A tryptophan, the only one in the target sequence, sits on a helix of the binding site, near two arginines. The target is kinesin light chain from Bdelloidea, possibly a single domain of it, and the binder is a nanobody. All structures and outcomes here are computed predictions, and none comes from an experiment.

Target sequence: MSGEDKDEAEGVVCRSIINYEKALTVQKEQLPSDHPDIARTLFNMGHCYVALTNYDQGLKLMTEALEICRKSLPSNHSDLALTYSSLGSLYVILKQNELALEYFVKASEIHYAAGKPDKRDLWITETSIRRTFS

Starting nanobody: EVQLLESGGGLVQPGGSLRLSCAASGRTGLTPFLAWFRQAPGKERELVSEIDVDDSTDYADSVKGRFTISRDNSKNTLYLQMNSLKPEDTAVYYCNAAVYEDFRIKDYWGQGTLVTVSS

Structure prediction before any mutation:
Amino acid sequence: MSGEDKDEAEGVVCRSIINYEKALTVQKEQLPSDHPDIARTLFNMGHCYVALTNYDQGLKLMTEALEICRKSLPSNHSDLALTYSSLGSLYVILKQNELALEYFVKASEIHYAAGKPDKRDLWITETSIRRTFS
Amino acid sequence: EVQLLESGGGLVQPGGSLRLSCAASGRTGLTPFLAWFRQAPGKERELVSEIDVDDSTDYADSVKGRFTISRDNSKNTLYLQMNSLKPEDTAVYYCNAAVYEDFRIKDYWGQGTLVTVSS
Repeated sequence: MSGEDKDEAEGVVCRSIINYEKALTVQKEQLPSDHPDIARTLFNMGHCYVALTNYDQGLKLMTEALEICRKSLPSNHSDLALTYSSLGSLYVILKQNELALEYFVKASEIHYAAGKPDKRDLWITETSIRRTFS
Repeated sequence: EVQLLESGGGLVQPGGSLRLSCAASGRTGLTPFLAWFRQAPGKERELVSEIDVDDSTDYADSVKGRFTISRDNSKNTLYLQMNSLKPEDTAVYYCNAAVYEDFRIKDYWGQGTLVTVSS
């Protein structure tokens, strides 16, 4: 991808953040503060900031999404597992492999407790654990 | 969303080499894995090689030592260098991105590029 293609991709991400901020404003006016739709918006916004290499803001938003998911979802819910594995991947980027491993292990435990985990999600989590050890 | 476009396939004799490229556009969020898959006629799609967010790599046993996955983040491009090609490597090769999105892992796929290895 050329420098022009990178600039276009960043423009798309910036527009997505603006739309998520608008959605979040409406959600906070109309929904309880621990509603899972708010967590979904925060999760997606956090990933947009990671795409812009704003890791601090990405981490902040994704951690807020995790806290909402912990309050509003069963402890074995697949969304909670995906939030943990997503944060694990961010900690790998940040070179914090011990934290990354802790988060991937939590995601794996939730998947096994769920009884019928998505095979692709589980495979990615288990592979991430193996690679983070190595 | 993410769009993936493969290139570099073609016809080559056994022992030859090809380099596949996959250009990514519309990138959002974390991509825990980028990968190459292949599908031979009448067979299921199979993993060939993968690369993690920290550039750690892995390979199917059948291609170890012959294929090399790499990426150039400044160009949002994934590569597969294929050396010492065999007729058994004949397949459509697909670029894959696994992306965290909406509390799930979404797989994005390219359209594929045909590699034919024949005498």

Numbering runs sequentially along each chain, without an antibody scheme. In the starting model, the binder's CDR1 loop touches target His47 and Trp123, CDR2 faces Val92 and Arg131, and CDR3 reaches from Phe43 to Arg120. Each mutant is made from the running best, initially this nanobody.

## Mutant 1: position 57

Problem: What happens with aspartate in place of Thr57, in CDR2?

Solution: The modelled interface improves, and this becomes the running best. Both side chains only graze target Arg131, so direct contacts explain little, though a negative charge may suit that positive neighbour. Elsewhere, binder Tyr100 gains a hydrogen bond to target Ser85, while some packing is lost.

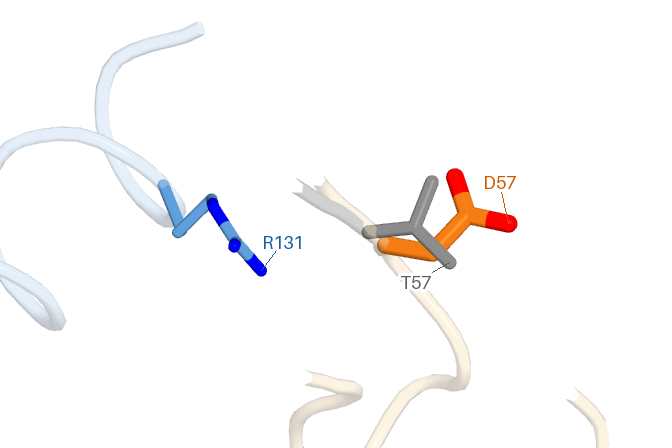
Aspartate in place of Thr57 beside target Arg131, with the old side chain gray, the new one orange and target residues blue. Dashes in these pictures mark polar contacts in a single prediction; the text counts only contacts that most of the models share.

## Mutant 2: position 50

Problem: How does CDR2 fare with glycine in place of Glu50?

Solution: The modelled interface deteriorates. Glutamate rests against target Trp123 and forms a salt bridge with Arg131. Glycine, having no side chain, supplies neither, which probably accounts for the decline.

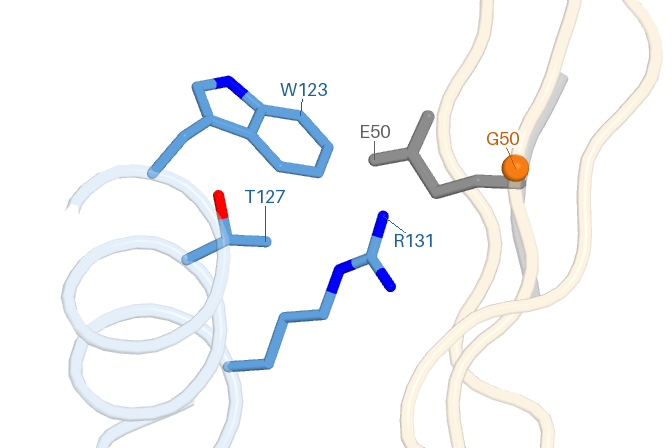
Glycine in place of Glu50, with target Trp123, Thr127 and Arg131.

## Mutant 3: position 100

Problem: In CDR3, what follows from arginine in place of Tyr100?

Solution: The change makes the modelled interface deteriorate. Tyrosine lies against target Phe43, His47, Leu82, Ser85 and Ser86, hydrogen bonding to Ser85 and Ser89. Arginine also bonds to the serines but loses Phe43, suggesting that polar contacts cannot replace the ring's fit.

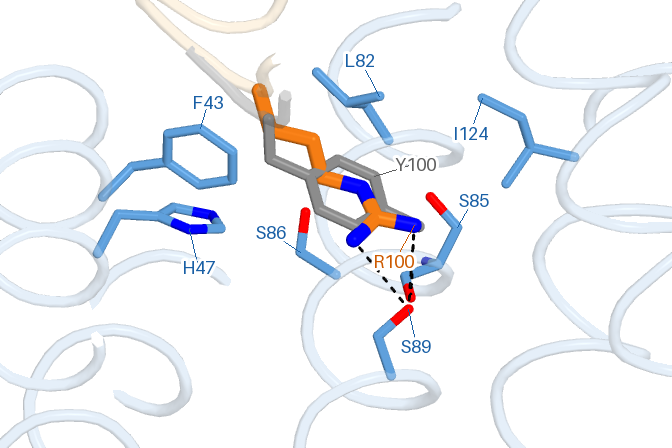
Arginine in place of Tyr100, with target Phe43, His47, Ser85, Ser86 and Ser89.

## Mutant 4: position 100

Problem: What about the smaller threonine in place of Tyr100?

Solution: Again the modelled interface deteriorates. Threonine keeps contact with target Phe43, His47 and Leu82 but loses the serines. Its hydroxyl apparently sits too near the backbone to reach them.

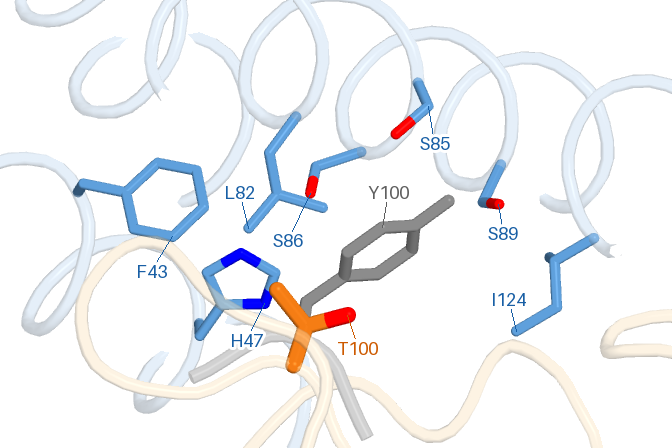
Threonine in place of Tyr100, with target Phe43, His47, Leu82 and Ser85.

## Mutant 5: position 100

Problem: And asparagine in place of Tyr100?

Solution: The modelled interface deteriorates sharply. The binder cannot be placed reliably, leaving no new contacts to interpret. A short amide plausibly offers neither tyrosine's nonpolar surface nor its reach.

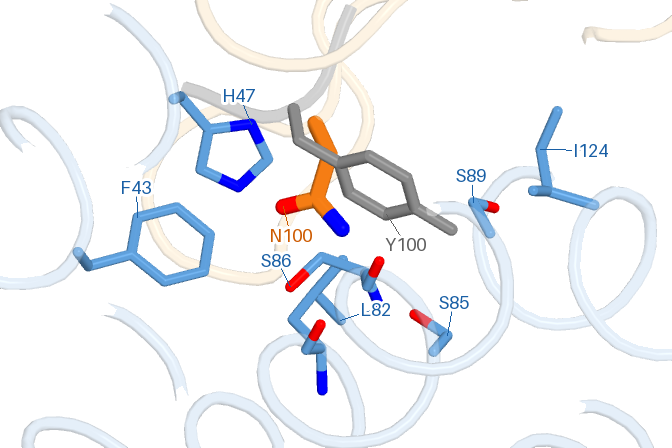
Asparagine in place of Tyr100, laid onto the earlier pose, with target Phe43, His47 and Ser85.

## Mutant 6: position 56

Problem: Back in CDR2, what does lysine in place of Ser56 do?

Solution: The modelled interface improves, and Lys56 joins Asp57 in the running best. Lysine keeps the backbone hydrogen bond to target Arg131, lies along that residue and adds a bond to its backbone. Binder Asp54 also gains a salt bridge with target Lys95. These additions seem to outweigh bringing like charges together.

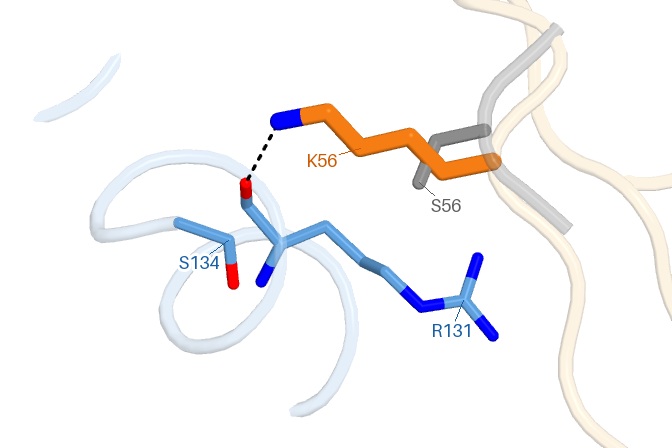
Lysine in place of Ser56, with target Arg131 and Ser134.

## Mutant 7: position 100

Problem: What is the effect of glutamate in place of Tyr100?

Solution: The modelled interface deteriorates greatly, and the binder adopts a different pose. Glutamate leaves tyrosine's partners for target Trp123 and Ile124, pairing with Arg131. The original, partly nonpolar site may accommodate a negative charge poorly.

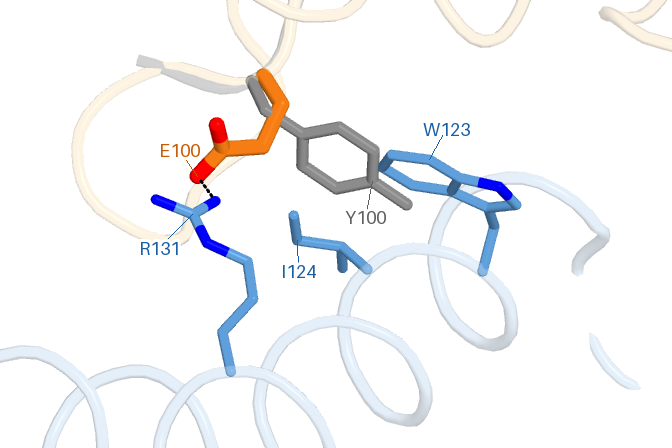
Glutamate in place of Tyr100, with the old binder laid onto the new pose beside target Trp123, Ile124 and Arg131.

## Mutant 8: position 33

Problem: How does CDR1 respond to alanine in place of Phe33?

Solution: Here the modelled interface deteriorates. The phenyl ring covers target Trp123, Ile124 and Thr127, whereas alanine hardly reaches Ile124. A methyl group is probably too small for this largely hydrophobic patch.

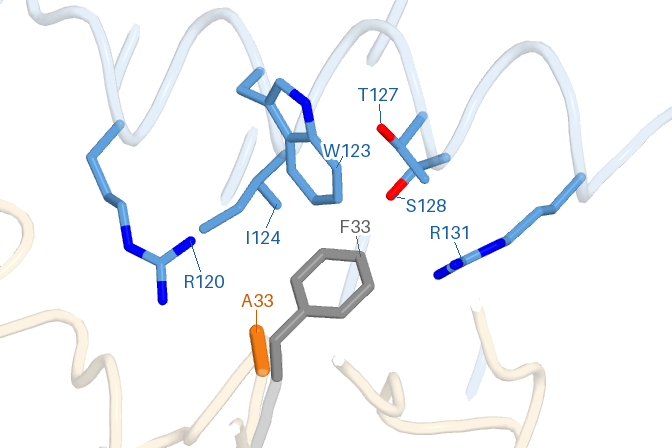
Alanine in place of Phe33, with target Trp123, Ile124 and Thr127.

## Mutant 9: position 102

Problem: What comes of tyrosine in place of Asp102, in CDR3?

Solution: The modelled interface deteriorates. Aspartate hydrogen bonds to target Asn44 through both backbone and side chain. Tyrosine merely brushes target Tyr20 and Asn44, so its bulk appears a poor exchange for those bonds.

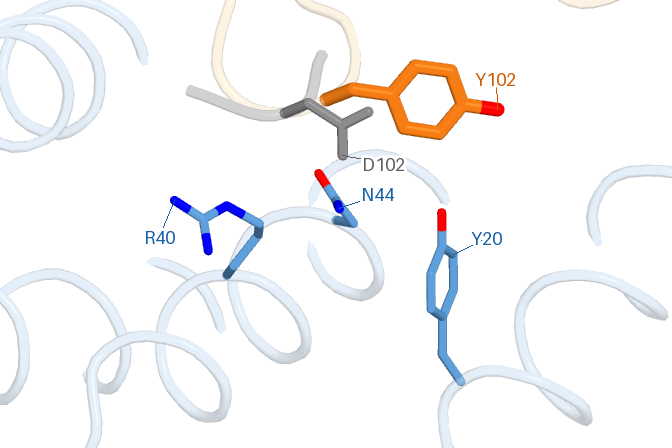
Tyrosine in place of Asp102, with target Tyr20, Arg40 and Asn44.

## Mutant 10: position 32

Problem: What if CDR1 has glycine in place of Pro32?

Solution: The modelled interface deteriorates severely, and no dependable pose emerges. Proline's contact with target Ile124 seems too modest to explain this. Its ring restricts the backbone, so it may hold the loop in a shape that flexible glycine cannot maintain.

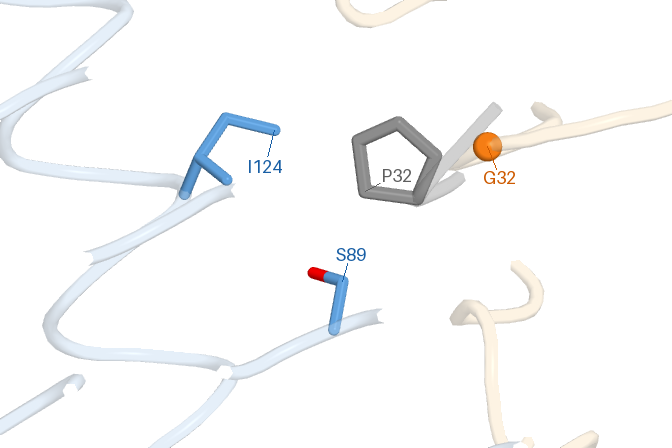
Glycine in place of Pro32, laid onto the earlier pose, with target Ser89 and Ile124.

## Mutant 11: position 101

Problem: How does glutamine in place of Glu101, in CDR3, compare?

Solution: The modelled interface is essentially unchanged, and the running best keeps glutamate. Either residue only skims target Phe43 and Asn44, so this charge appears to matter little.

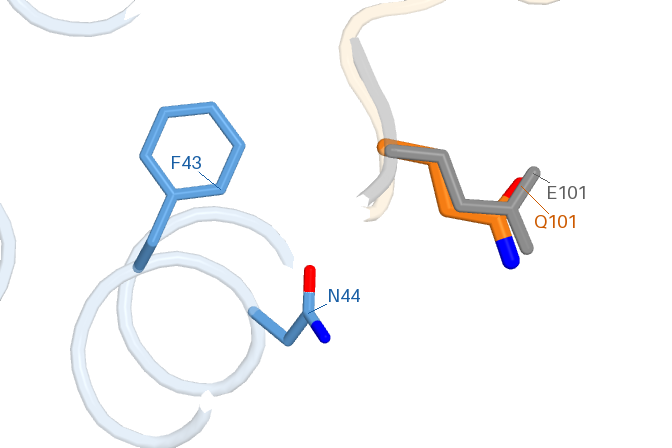
Glutamine in place of Glu101, with target Phe43 and Asn44.

## Mutant 12: position 103

Problem: Further along CDR3, what does asparagine in place of Phe103 bring?

Solution: The modelled interface deteriorates steeply, with the binder's placement left uncertain. Phenylalanine nestles among target Ala39, Arg40, Phe43, Cys69 and Asp79. A small polar amide presumably cannot reproduce that hydrophobic packing.

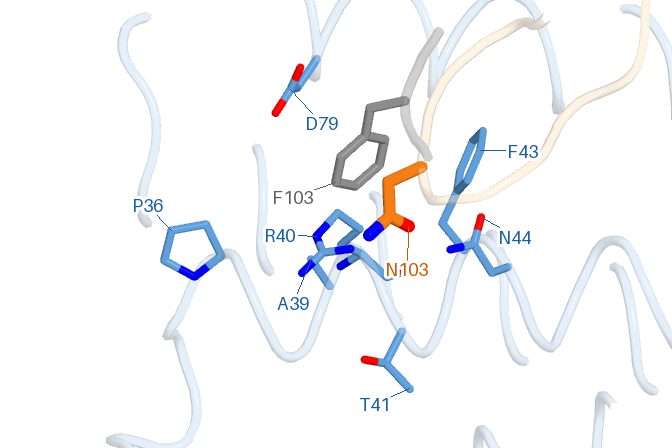
Asparagine in place of Phe103, laid onto the earlier pose, with target Ala39, Arg40, Phe43 and Asp79.

## Mutant 13: position 52

Problem: What happens in CDR2 with phenylalanine in place of Asp52?

Solution: The modelled interface improves, and the change is carried forward. Aspartate's salt bridge to target Arg131 gives way to a ring lying against target Val92, Phe104, Ser128 and Arg131. Binder Asp58 picks up a bridge to that arginine, although some polar contacts elsewhere disappear. The likely lesson is that packing can replace a salt bridge when other acids can satisfy the charge.

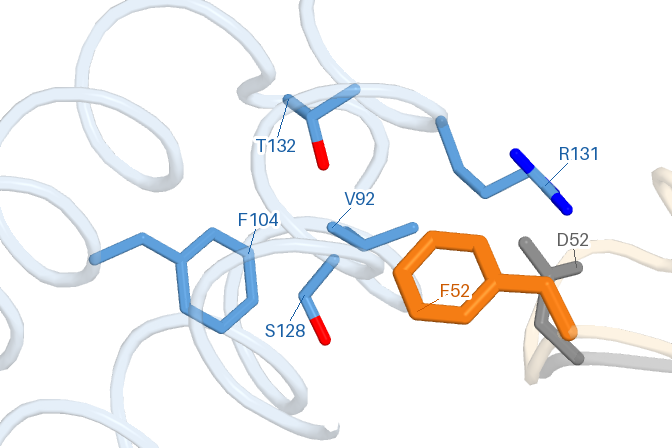
Phenylalanine in place of Asp52, with target Val92, Phe104, Ser128 and Arg131.

## Mutant 14: position 100

Problem: How does another aromatic residue fare, tryptophan in place of Tyr100?

Solution: The modelled interface deteriorates greatly. Tryptophan still touches target His47, Leu82, Ser85 and Ser86, but loses Phe43 and the hydrogen bonds to the serines. Threonine also lacks those bonds and suffers less, so the larger ring's shape probably contributes.

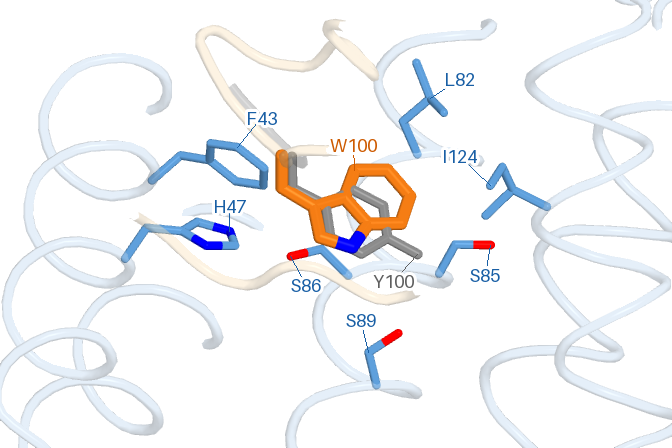
Tryptophan in place of Tyr100, with target Phe43, His47, Leu82, Ser85 and Ser89.

## Mutant 15: positions 50, 96 and 103

Problem: What results from combining aspartate in place of Glu50 in CDR2 with aspartate in place of Asn96 and leucine in place of Phe103 in CDR3?

Solution: The modelled interface improves, and all three changes enter the running best. Asp50 keeps the salt bridge with target Arg131 but leaves Trp123. Asp96 turns a hydrogen bond with target Arg120 into a salt bridge. Leu103 retains phenylalanine's partners except target Ala39.

Binder framework residues 23 to 25 also gain contacts with target Ser2 and Glu4, while binder Tyr100 loses target Leu82 and Ser89. Because the changes arrive together, none can take the credit alone.

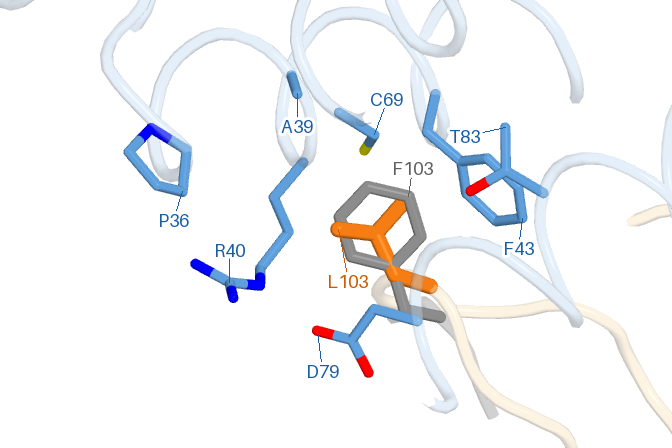
Leucine in place of Phe103, with target Ala39, Arg40, Phe43, Cys69 and Asp79.

## Mutant 16: positions 30, 52 and 103

Problem: What results from a change in each CDR: threonine in place of Leu30, tyrosine in place of Phe52 and tryptophan in place of Leu103?

Solution: The modelled interface deteriorates sharply. Thr30 keeps target His47 and Val50 but gives up leucine's contacts with Ser89, Leu90 and Ile93. Tyr52 adds a hydrogen bond to target Ser128, and Trp103 additionally touches target Pro36 and Ala39 and bonds to Thr83. The recently gained framework contacts vanish. Lost hydrophobic packing or crowding by the larger rings could be responsible, but no change is tested alone.

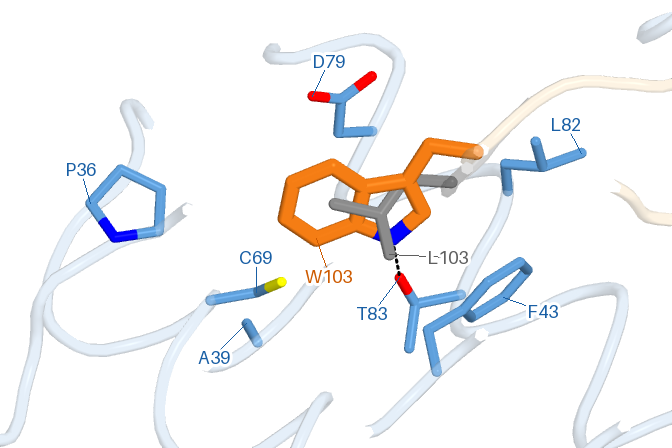
Tryptophan in place of Leu103, with target Pro36, Ala39, Phe43 and Thr83.

## The overall best

Mutant 15 is the overall best, with a modelled interface greatly improved over the start. It carries Asp50, Phe52, Lys56, Asp57, Asp96 and Leu103.

Final nanobody: EVQLLESGGGLVQPGGSLRLSCAASGRTGLTPFLAWFRQAPGKERELVSDIFVDDKDDYADSVKGRFTISRDNSKNTLYLQMNSLKPEDTAVYYCDAAVYEDLRIKDYWGQGTLVTVSS

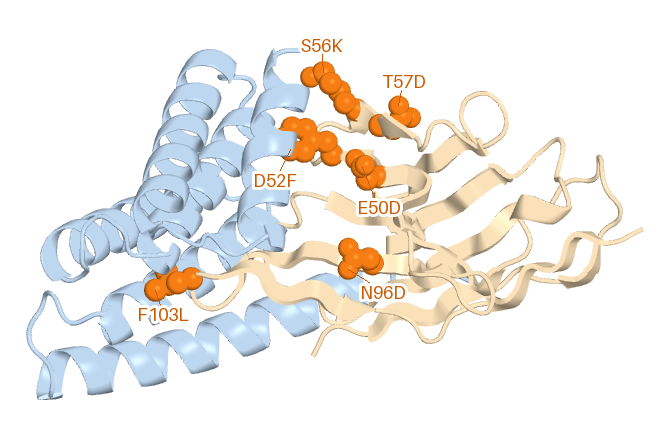
The whole final complex, with the target pale blue, the binder pale orange and side chains that differ from the start as orange spheres.

## What this target wants

In the binder's CDR3, the predictions favor tyrosine at 100, whose ring meets target Phe43 and His47 while its hydroxyl reaches Ser85. They favor aspartate at 102 for target Asn44, and a hydrophobic side chain at 103, phenylalanine or leucine. The best model also pairs binder Asp96 and Asp107 with target Arg120.

In CDR1, they favor proline at 32 and a ring at 33 against target Trp123 and Ile124. Leucine at 30 looks useful, though that evidence is indirect. In CDR2, they favor surrounding target Arg131 with both charge and packing: acids at 50, 57 and 58, phenylalanine at 52 and lysine at 56.

The predictions argue against replacing binder Tyr100, stripping the side chains at 32, 33 or 50, or putting a small polar residue at 103. They also caution against judging a design by added hydrogen bonds, which can accompany a much poorer modelled interface.